The target is a winged helix-turn-helix domain-containing protein from Pseudomonadota.

Target sequence: RARAEAGTEPQAAAPPAPRRAPDERRFAGFRLLPAERRLLDPAGAEVALTPMEFDLLLTLASNPGQVLTRDRLLRLTPGRPADPLDRSVDIRVTRLRRKLEPDPNNPTLIRTVRGQGYLFSPDG

Starting binder sequence: QNKRRELEEELEELYREIDESLSEDEYEDFMEYFLRTLVKQEDDIEEEIERRLKRLGKPPTEYDYDYVEDEVYLRMYRKIYREWRRRRQ

The two are predicted to dock like this:
């Protein structure tokens, strides 16, 4: 069995998805439900995200087509003083890509913009 | 506790080294290497995460997952960066 993320319900037994939420975001067959803090894959199964992964995805998906700087994405991480040299956001994007991208080596949803940051491309 | 603090201090030094020593293009080349290496090592990473979660001695919460995954990936970042840097010399 695939390792379950902490504090989230495992695989296929997820509650029925709401019919339509007012702030729902859709991309590549996924459904992001901000009020419920849930992500559903194209088959309707819940994708287990940690709290940091969810917040990162929500920020990216709320700003589609906009290049978000590392500094802006770093500010999502509570509990640490901001450090403009801190590269941990790059590592966290890598974690998120592994859960969302069909091929993490060739990302199409979360693209790197060299020297600037990251771009969420819901349509590729 | 002390080990995570040491890791964070080492990473702060590493981030400073990166800022001083790499162009933006070189850093993005490293990040491509990092991603490819992690994909190749996916099973090992998952095993290490599970091993660390079991050492907690309790059912993990979602915050325990955040903490453990964060630490595993940060340690991999440091290790892979040092390897990548060494090959370029």
């Amino acid at each position: 069995r695939a390792r379950a993320e902490a504090g989230t319900e495992p695989q296929a037994a997820a509650p029925p998805a709401p019919r339509r939420a007012p702030d729902e975001r859709r991309f590549a067959g996924f459904r992001l439900l901000p009020a419920e803090r849930r992500l559903l894959d194209p088959a309707g199964a819940e994708v287990a995200l940690t709290p940091m992964e969810f917040d990162l995805l929500l920020t990216l998906a709320s700003n589609p087509g906009q290049v978000l700087t590392r500094d802006r994405l770093l500010r999502l991480t509570p509990g640490r003083p901001a450090d403009p040299l801190d590269r941990s956001v790059d590592i966290r994007v890598t974690r998120l890509r592994r859960k969302l991208e069909p091929d993490p080596n060739n990302p199409t949803l979360i693209r790197t913009v060299r020297g600037q940051g990251y771009l969420f491309s819901p349509d590729g | 506790q002390n080990k995570r603090r040491e890791l964070e201090e080492e990473l702060e030094e590493l981030y400073r080294e990166i800022d001083e020593s790499l162009s933006e293009d070189e850093y993005e080349d490293f990040m491509e290497y990092f991603l490819r290496t992690l994909v190749k090592q996916e099973d090992d990473i998952e095993e290490e995460i599970e091993r660390r979660l079991k050492r907690l001695g309790k059912p993990p919460t979602e915050y325990d997952y955040d903490y453990v995954e964060d630490e595993v990936y940060l340690r991999m970042y440091r290790k892979i960066y040092r390897e990548w840097r060494r090959r370029r010399q």

All structures and binding changes were computed, not measured, and reflect how a structure prediction model rated each variant's interface.

The first variant carried D70E in the binder's third helix, where Asp70 formed salt bridges with the target's Arg92 and Arg95. Predicted affinity was higher than for the starting design. Glu70 kept the same partners, and its extra methylene may have let the carboxylate reach them more comfortably. This variant became the reference, the design on which further substitutions were made and judged.

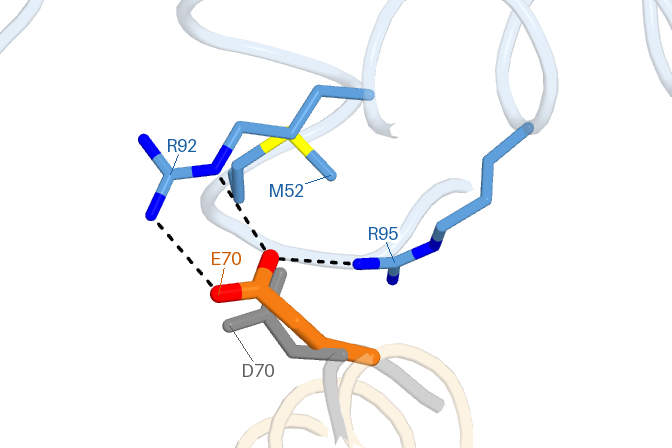
D70E beside target Met52, Arg92 and Arg95, with the old side chain gray, the new one orange and target residues blue. Here and below, any dashes link polar atoms that lie close in one sampled model; only those that persist from model to model count as bonds in the text.

R16I+E28L+Y73S altered all three binder helices. Arg16 had rested against target Leu85, Glu28 had paired with target Arg70 and touched Arg114, and Tyr73 had covered target Ile91 and Arg95. Computed binding went down sharply, and the binder could not be placed reliably. Losing a large aromatic surface was one plausible cause, though the substitutions could not be assessed separately.

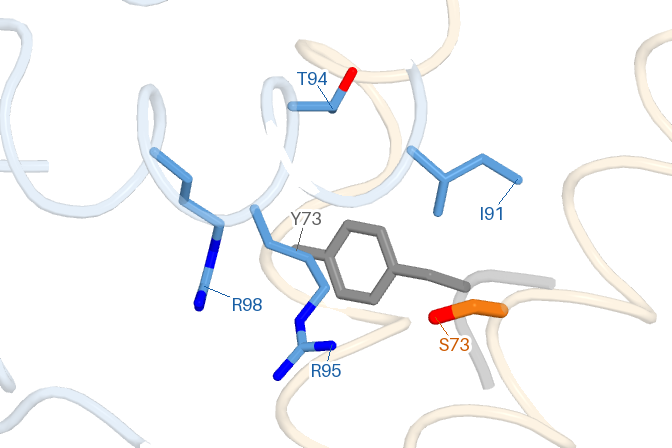
Y73S overlaid on the reference pose, with target Ile91, Thr94, Arg95 and Arg98.

Y15F removed the hydroxyl from a first-helix tyrosine that lay against target Leu85, Asp86 and Arg87. The substitution was predicted to destabilize the complex. Phe15 touched target Ser88 in place of Asp86, while binder Ile18 gained packing and Asp19 a salt bridge with target Arg87. These contacts did not readily explain the decline.

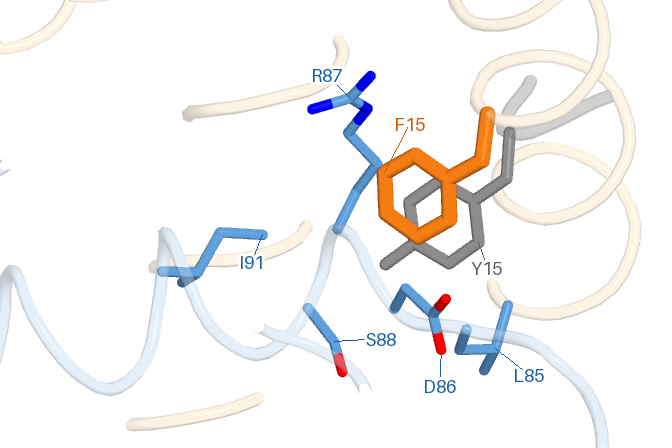
Y15F with target Leu85, Asp86, Arg87, Ser88 and Ile91.

In E42Y+E62K+Y63K, the replaced binder residues were Glu42, which paired with target Arg98, and Glu62 and Tyr63, both against target Pro51. The modelled interface deteriorated severely, leaving no dependable pose. Removing two acids and adding two lysines probably made the binder a poorer match for this arginine-rich surface.

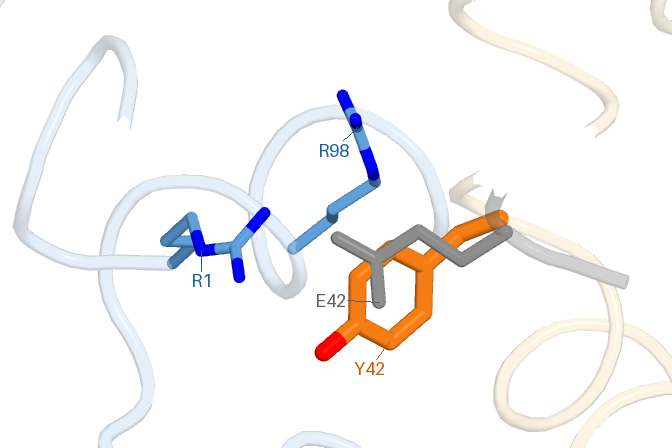
E42Y superimposed on the reference pose, with target Arg1 and Arg98.

R16Y+E28N+E32F replaced binder Arg16, next to target Leu85; Glu28, which engaged target Arg70 and Arg114; and Glu32, which only grazed Arg114. Predicted affinity was far lower, and no trustworthy arrangement emerged. Less negative charge near the target's arginines, or the bulk of the new rings, might have been responsible.

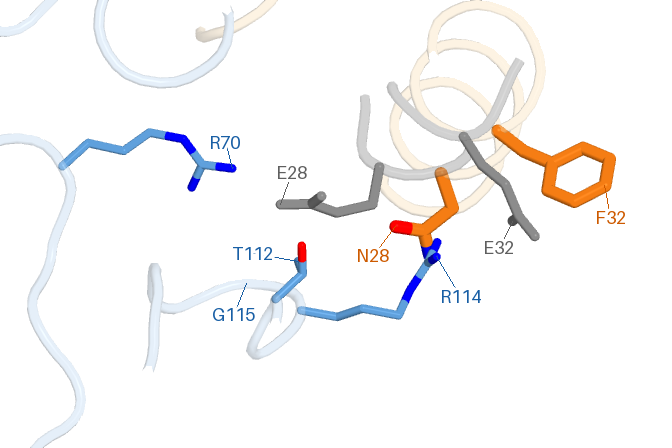
E28N+E32F laid over the reference pose, with target Arg70, Thr112, Arg114 and Gly115.

Y15F+M31L+L38V combined the substitution facing target Leu85, Asp86 and Arg87 with two in the binder's second helix. There Met31 contacted target Asp90, and Leu38 brushed target Thr94. The modelled interface improved, and this variant, still carrying D70E, became the reference.

Phe15 and Leu31 kept their predecessors' partners, and Val38 lightly touched target Thr94 and Arg98. Binder Ile18 and Asp19 again engaged target Arg87, and binder Glu28 gained a hydrogen bond to the backbone of target Gly115. Because Y15F alone had made those Arg87 contacts and fared worse, the benefit apparently required one or both second-helix substitutions, perhaps through a change in how the helices settled.

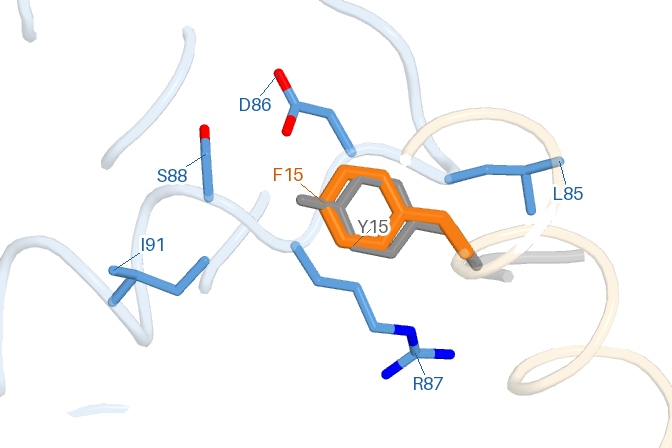
Y15F within the triple variant, with target Leu85, Asp86, Arg87, Ser88 and Ile91.

S21V changed a first-helix serine that had no consistent contact with the target. Computed binding stayed about level. Valine found no lasting partner either, which suggested that the position contributed little to the interface, and the substitution was not kept.

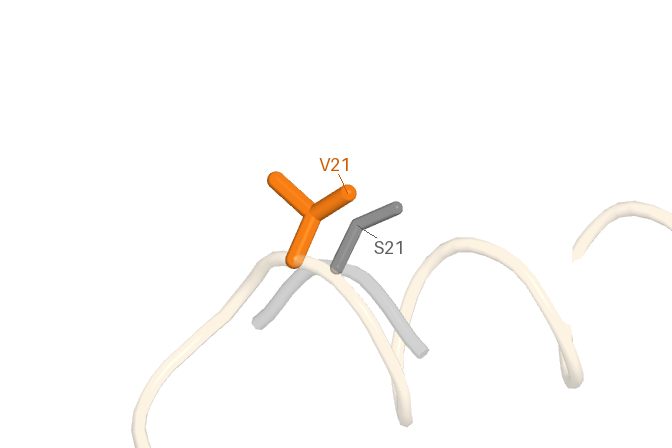
S21V, with no target residue near enough to be drawn.

E62N put a shorter, neutral side chain where binder Glu62 met target Pro51. Predicted affinity was essentially unchanged, and the reference stood. Asn62 still lay against the proline, a contact that evidently did not need a negative charge.

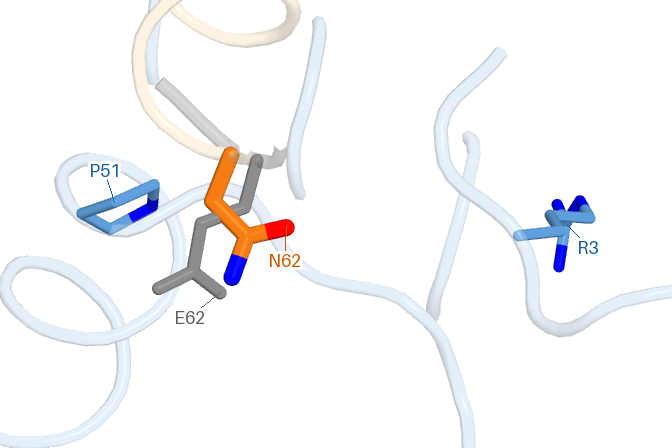
E62N with target Arg3 and Pro51.

F34T replaced a second-helix phenylalanine that pressed against target Ile91 and Thr94. This single substitution was predicted to destabilize the complex greatly, and the binder's placement became uncertain. Threonine is small, partly polar and a poor helix former, so it probably could neither cover that patch nor support the helix as the ring had.

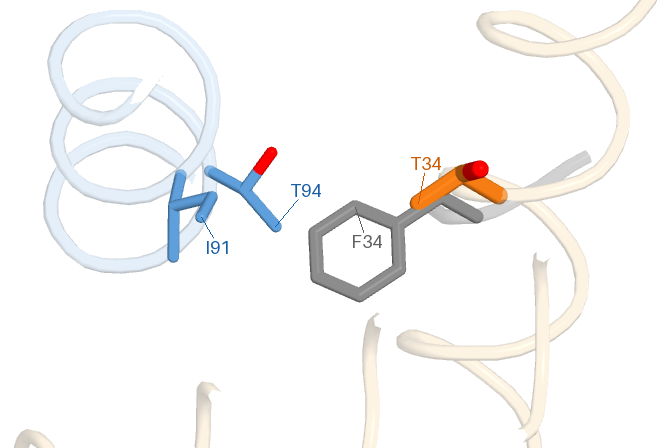
F34T overlaid on the reference pose, with target Ile91 and Thr94.

Next came D25L+Y65F+E69D. Binder Asp25 held target Arg114 through a salt bridge and a backbone hydrogen bond, and Tyr65 skimmed target Thr50. Binder Glu69 paired with target Arg95 and Lys99 while lying near the like-charged Glu53. Computed binding went down.

Leu25 kept the hydrogen bond but traded charge pairing for packing, Phe65 remained marginal, and Asp69 lost Lys99 while staying near Glu53. Salt bridges from binder Glu28 to target Arg70 and from binder Glu32 to target Arg114 also disappeared. Together, these losses may have outweighed some new packing elsewhere.

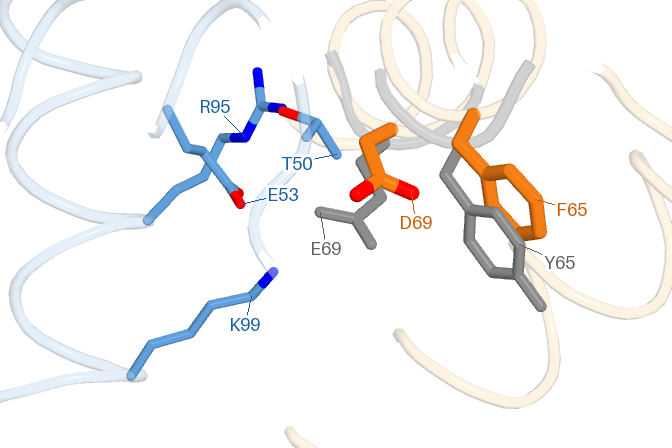
Y65F+E69D with target Thr50, Glu53, Arg95 and Lys99.

K58P introduced proline into a binder loop, where Lys58 had no persistent target contact. Predicted affinity was lower. Pro58 had none either, but binder Ile18 lost its contact with target Arg87, as did binder Tyr63 with target Pro51. Proline's restricted backbone may have altered how the helices were presented.

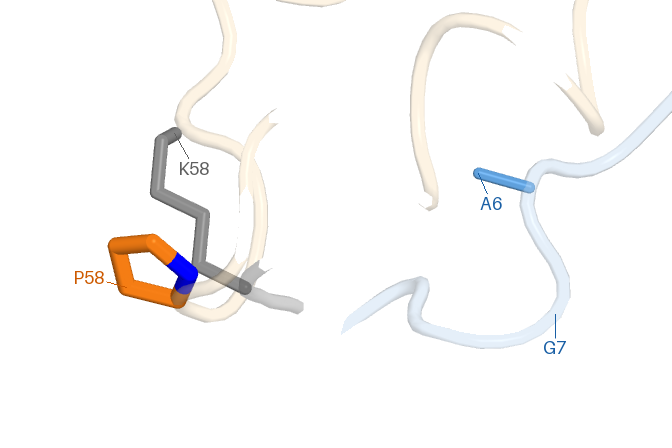
K58P with target Ala6 and Gly7.

E62W placed a large ring at the binder position adjoining target Pro51. The modelled interface neither improved nor deteriorated appreciably. Trp62 retained that contact and also reached target Glu5 and Ala6, but touching this possibly flexible end of the chain seemed to add little. The reference was retained.

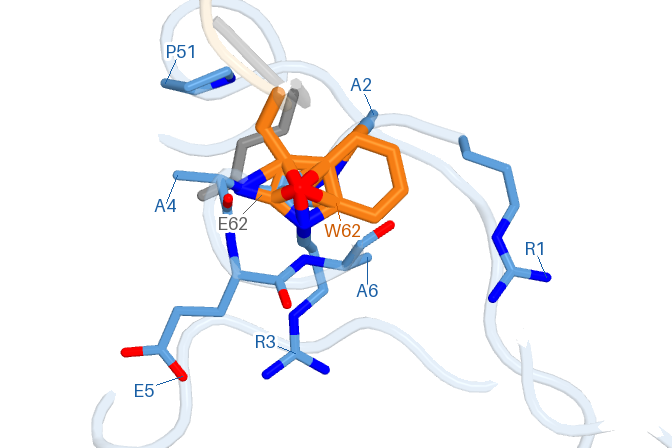
E62W with target Arg1 through Ala6 and Pro51.

L11Q+E28Q+L35A involved binder Leu11, without a regular target partner; Glu28, which contacted target Arg70, Arg114 and Gly115; and Leu35, which lightly touched target Thr94, Arg97 and the loop around Pro104. Computed binding held roughly steady, and the reference remained.

Gln28 kept only its packing against Arg114, and binder Asp25 lost its salt bridge there. Gln11 and Ala35 made only glancing contacts, while binder Phe15 gained target Ser88 and binder Val38 settled against target Arg98. The ion pair with Arg70 thus appeared dispensable here, although the new packing might have compensated.

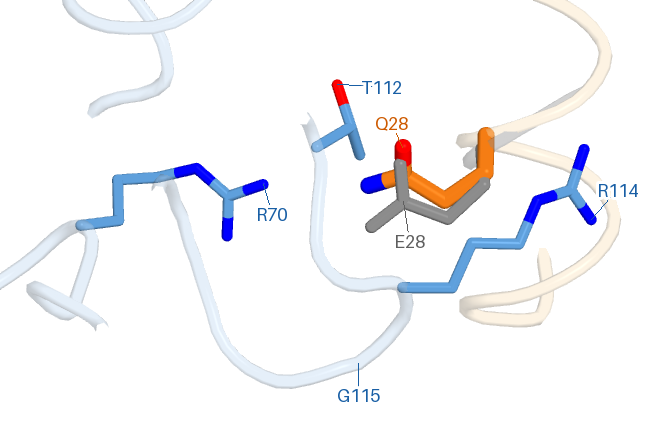
E28Q with target Arg70, Thr112, Arg114 and Gly115.

D19Q neutralized and lengthened a first-helix aspartate that touched target Leu85 and formed a salt bridge with Arg87. Predicted affinity was much lower, with no reliable pose to inspect. Glutamine can form hydrogen bonds but not ion pairs, so the short, charged side chain probably helped secure this part of the binder.

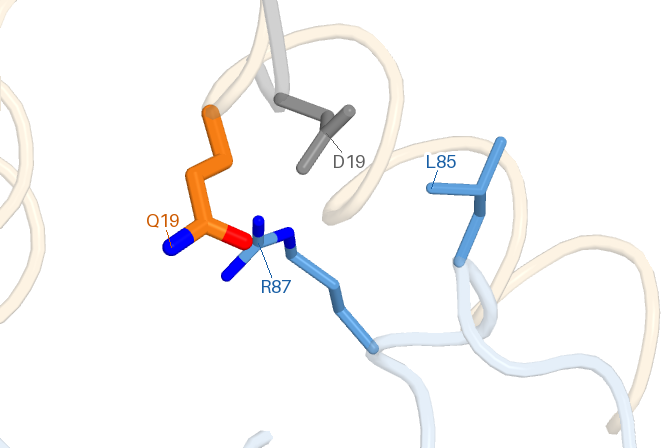
D19Q superimposed on the reference pose, with target Leu85 and Arg87.

E50R+E62N+E69T removed three binder acids: Glu50, with no stable target contact; Glu62, against target Pro51; and Glu69, paired with target Arg95 and Lys99. The complex was predicted to be about as stable as the reference, which was kept. Arg50 found no steady partner, Asn62 stayed on Pro51, and Thr69 leaned against Arg95. Relief of repulsion from target Glu53 may have offset the lost salt bridges.

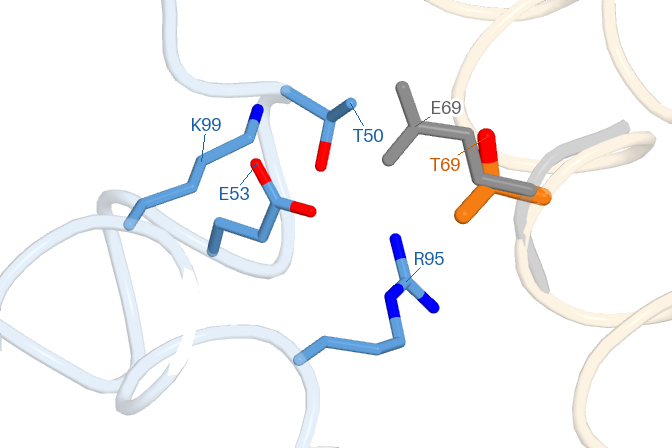
E69T with target Thr50, Glu53, Arg95 and Lys99.

E42W+D66Q+E69Y replaced binder Glu42, paired with target Arg98, and Glu69, paired with target Arg95 and Lys99. It also replaced binder Asp66, which lay on target Pro51, hydrogen-bonded to Thr50 and the Met52 backbone, and formed a salt bridge with Arg95. Computed binding went down steeply.

The binder shifted, and its first helix lost contacts with target Leu85, Asp86 and Arg87. Trp42 merely rested against Arg98 and Gln66 against Met52, while Tyr69 had no lasting contact. Losing these ion pairs together while adding bulk likely disturbed the whole fit.

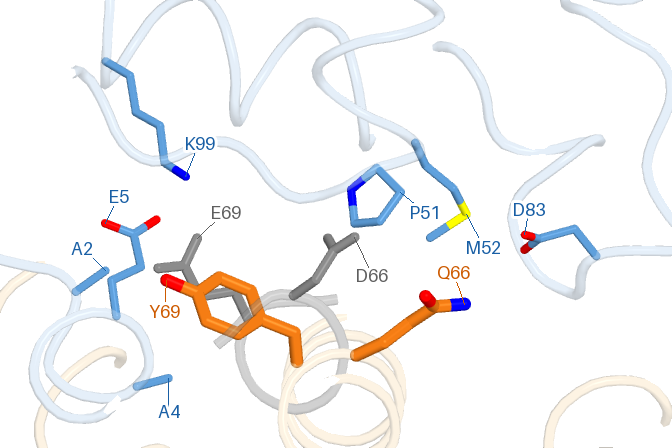
D66Q+E69Y with target Ala2, Ala4, Glu5, Pro51, Met52, Asp83 and Lys99.

D66L alone put a hydrocarbon side chain in place of the binder aspartate that bonded to target Thr50, Met52 and Arg95. Predicted affinity scarcely moved, and the substitution was not carried forward. Leu66 instead packed against target Ala48, Leu49 and Thr50. Binder Glu62 and Tyr63 left target Pro51, and binder Leu74 replaced Phe34 against target Ile91. Nonpolar packing apparently made up for the missing polar bonds.

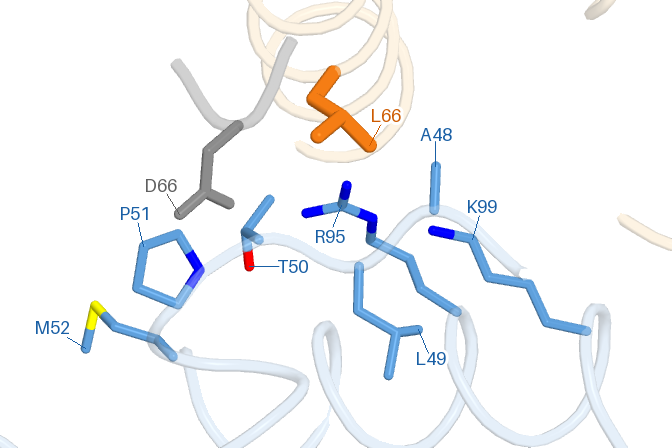
D66L with target Ala48 through Met52, Arg95 and Lys99.

The best design overall was Y15F+M31L+L38V+D70E, with a confidently modelled interface and higher predicted affinity than the starting binder.

Final binder sequence: QNKRRELEEELEELFREIDESLSEDEYEDFLEYFLRTVVKQEDDIEEEIERRLKRLGKPPTEYDYDYVEEEVYLRMYRKIYREWRRRRQ

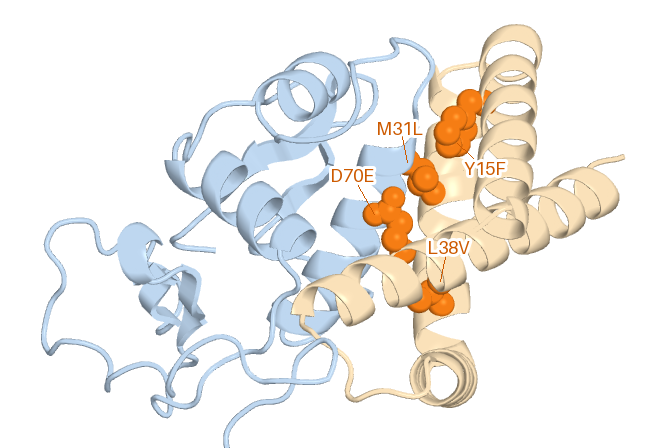
The whole final complex, with the target pale blue, the binder pale orange and side chains that differ from the start as orange spheres.

For this target, the predictions favored an acidic binder with aromatic residues over target Ile91 and its neighbors. Single substitutions gave the clearest support to a short acid at binder position 19, facing target Arg87; a large hydrophobic ring at 34, by target Thr94; and glutamate over aspartate at 70, facing target Arg92 and Arg95. Binder Phe15 was favored only in the company of Leu31 and Val38. Combined substitutions suggested, less firmly, keeping binder Tyr73 and the acids facing target Arg98 and Arg114.

Binder positions 21 and 62 were tolerant, 66 accepted leucine, and 28 and 69 could be neutral in some combinations, all without predicted gain. The predictions argued against removing several interface acids while adding bulky or basic residues, replacing Phe34 with a small polar side chain, neutralizing Asp19, or putting proline into the binder's loop at position 58.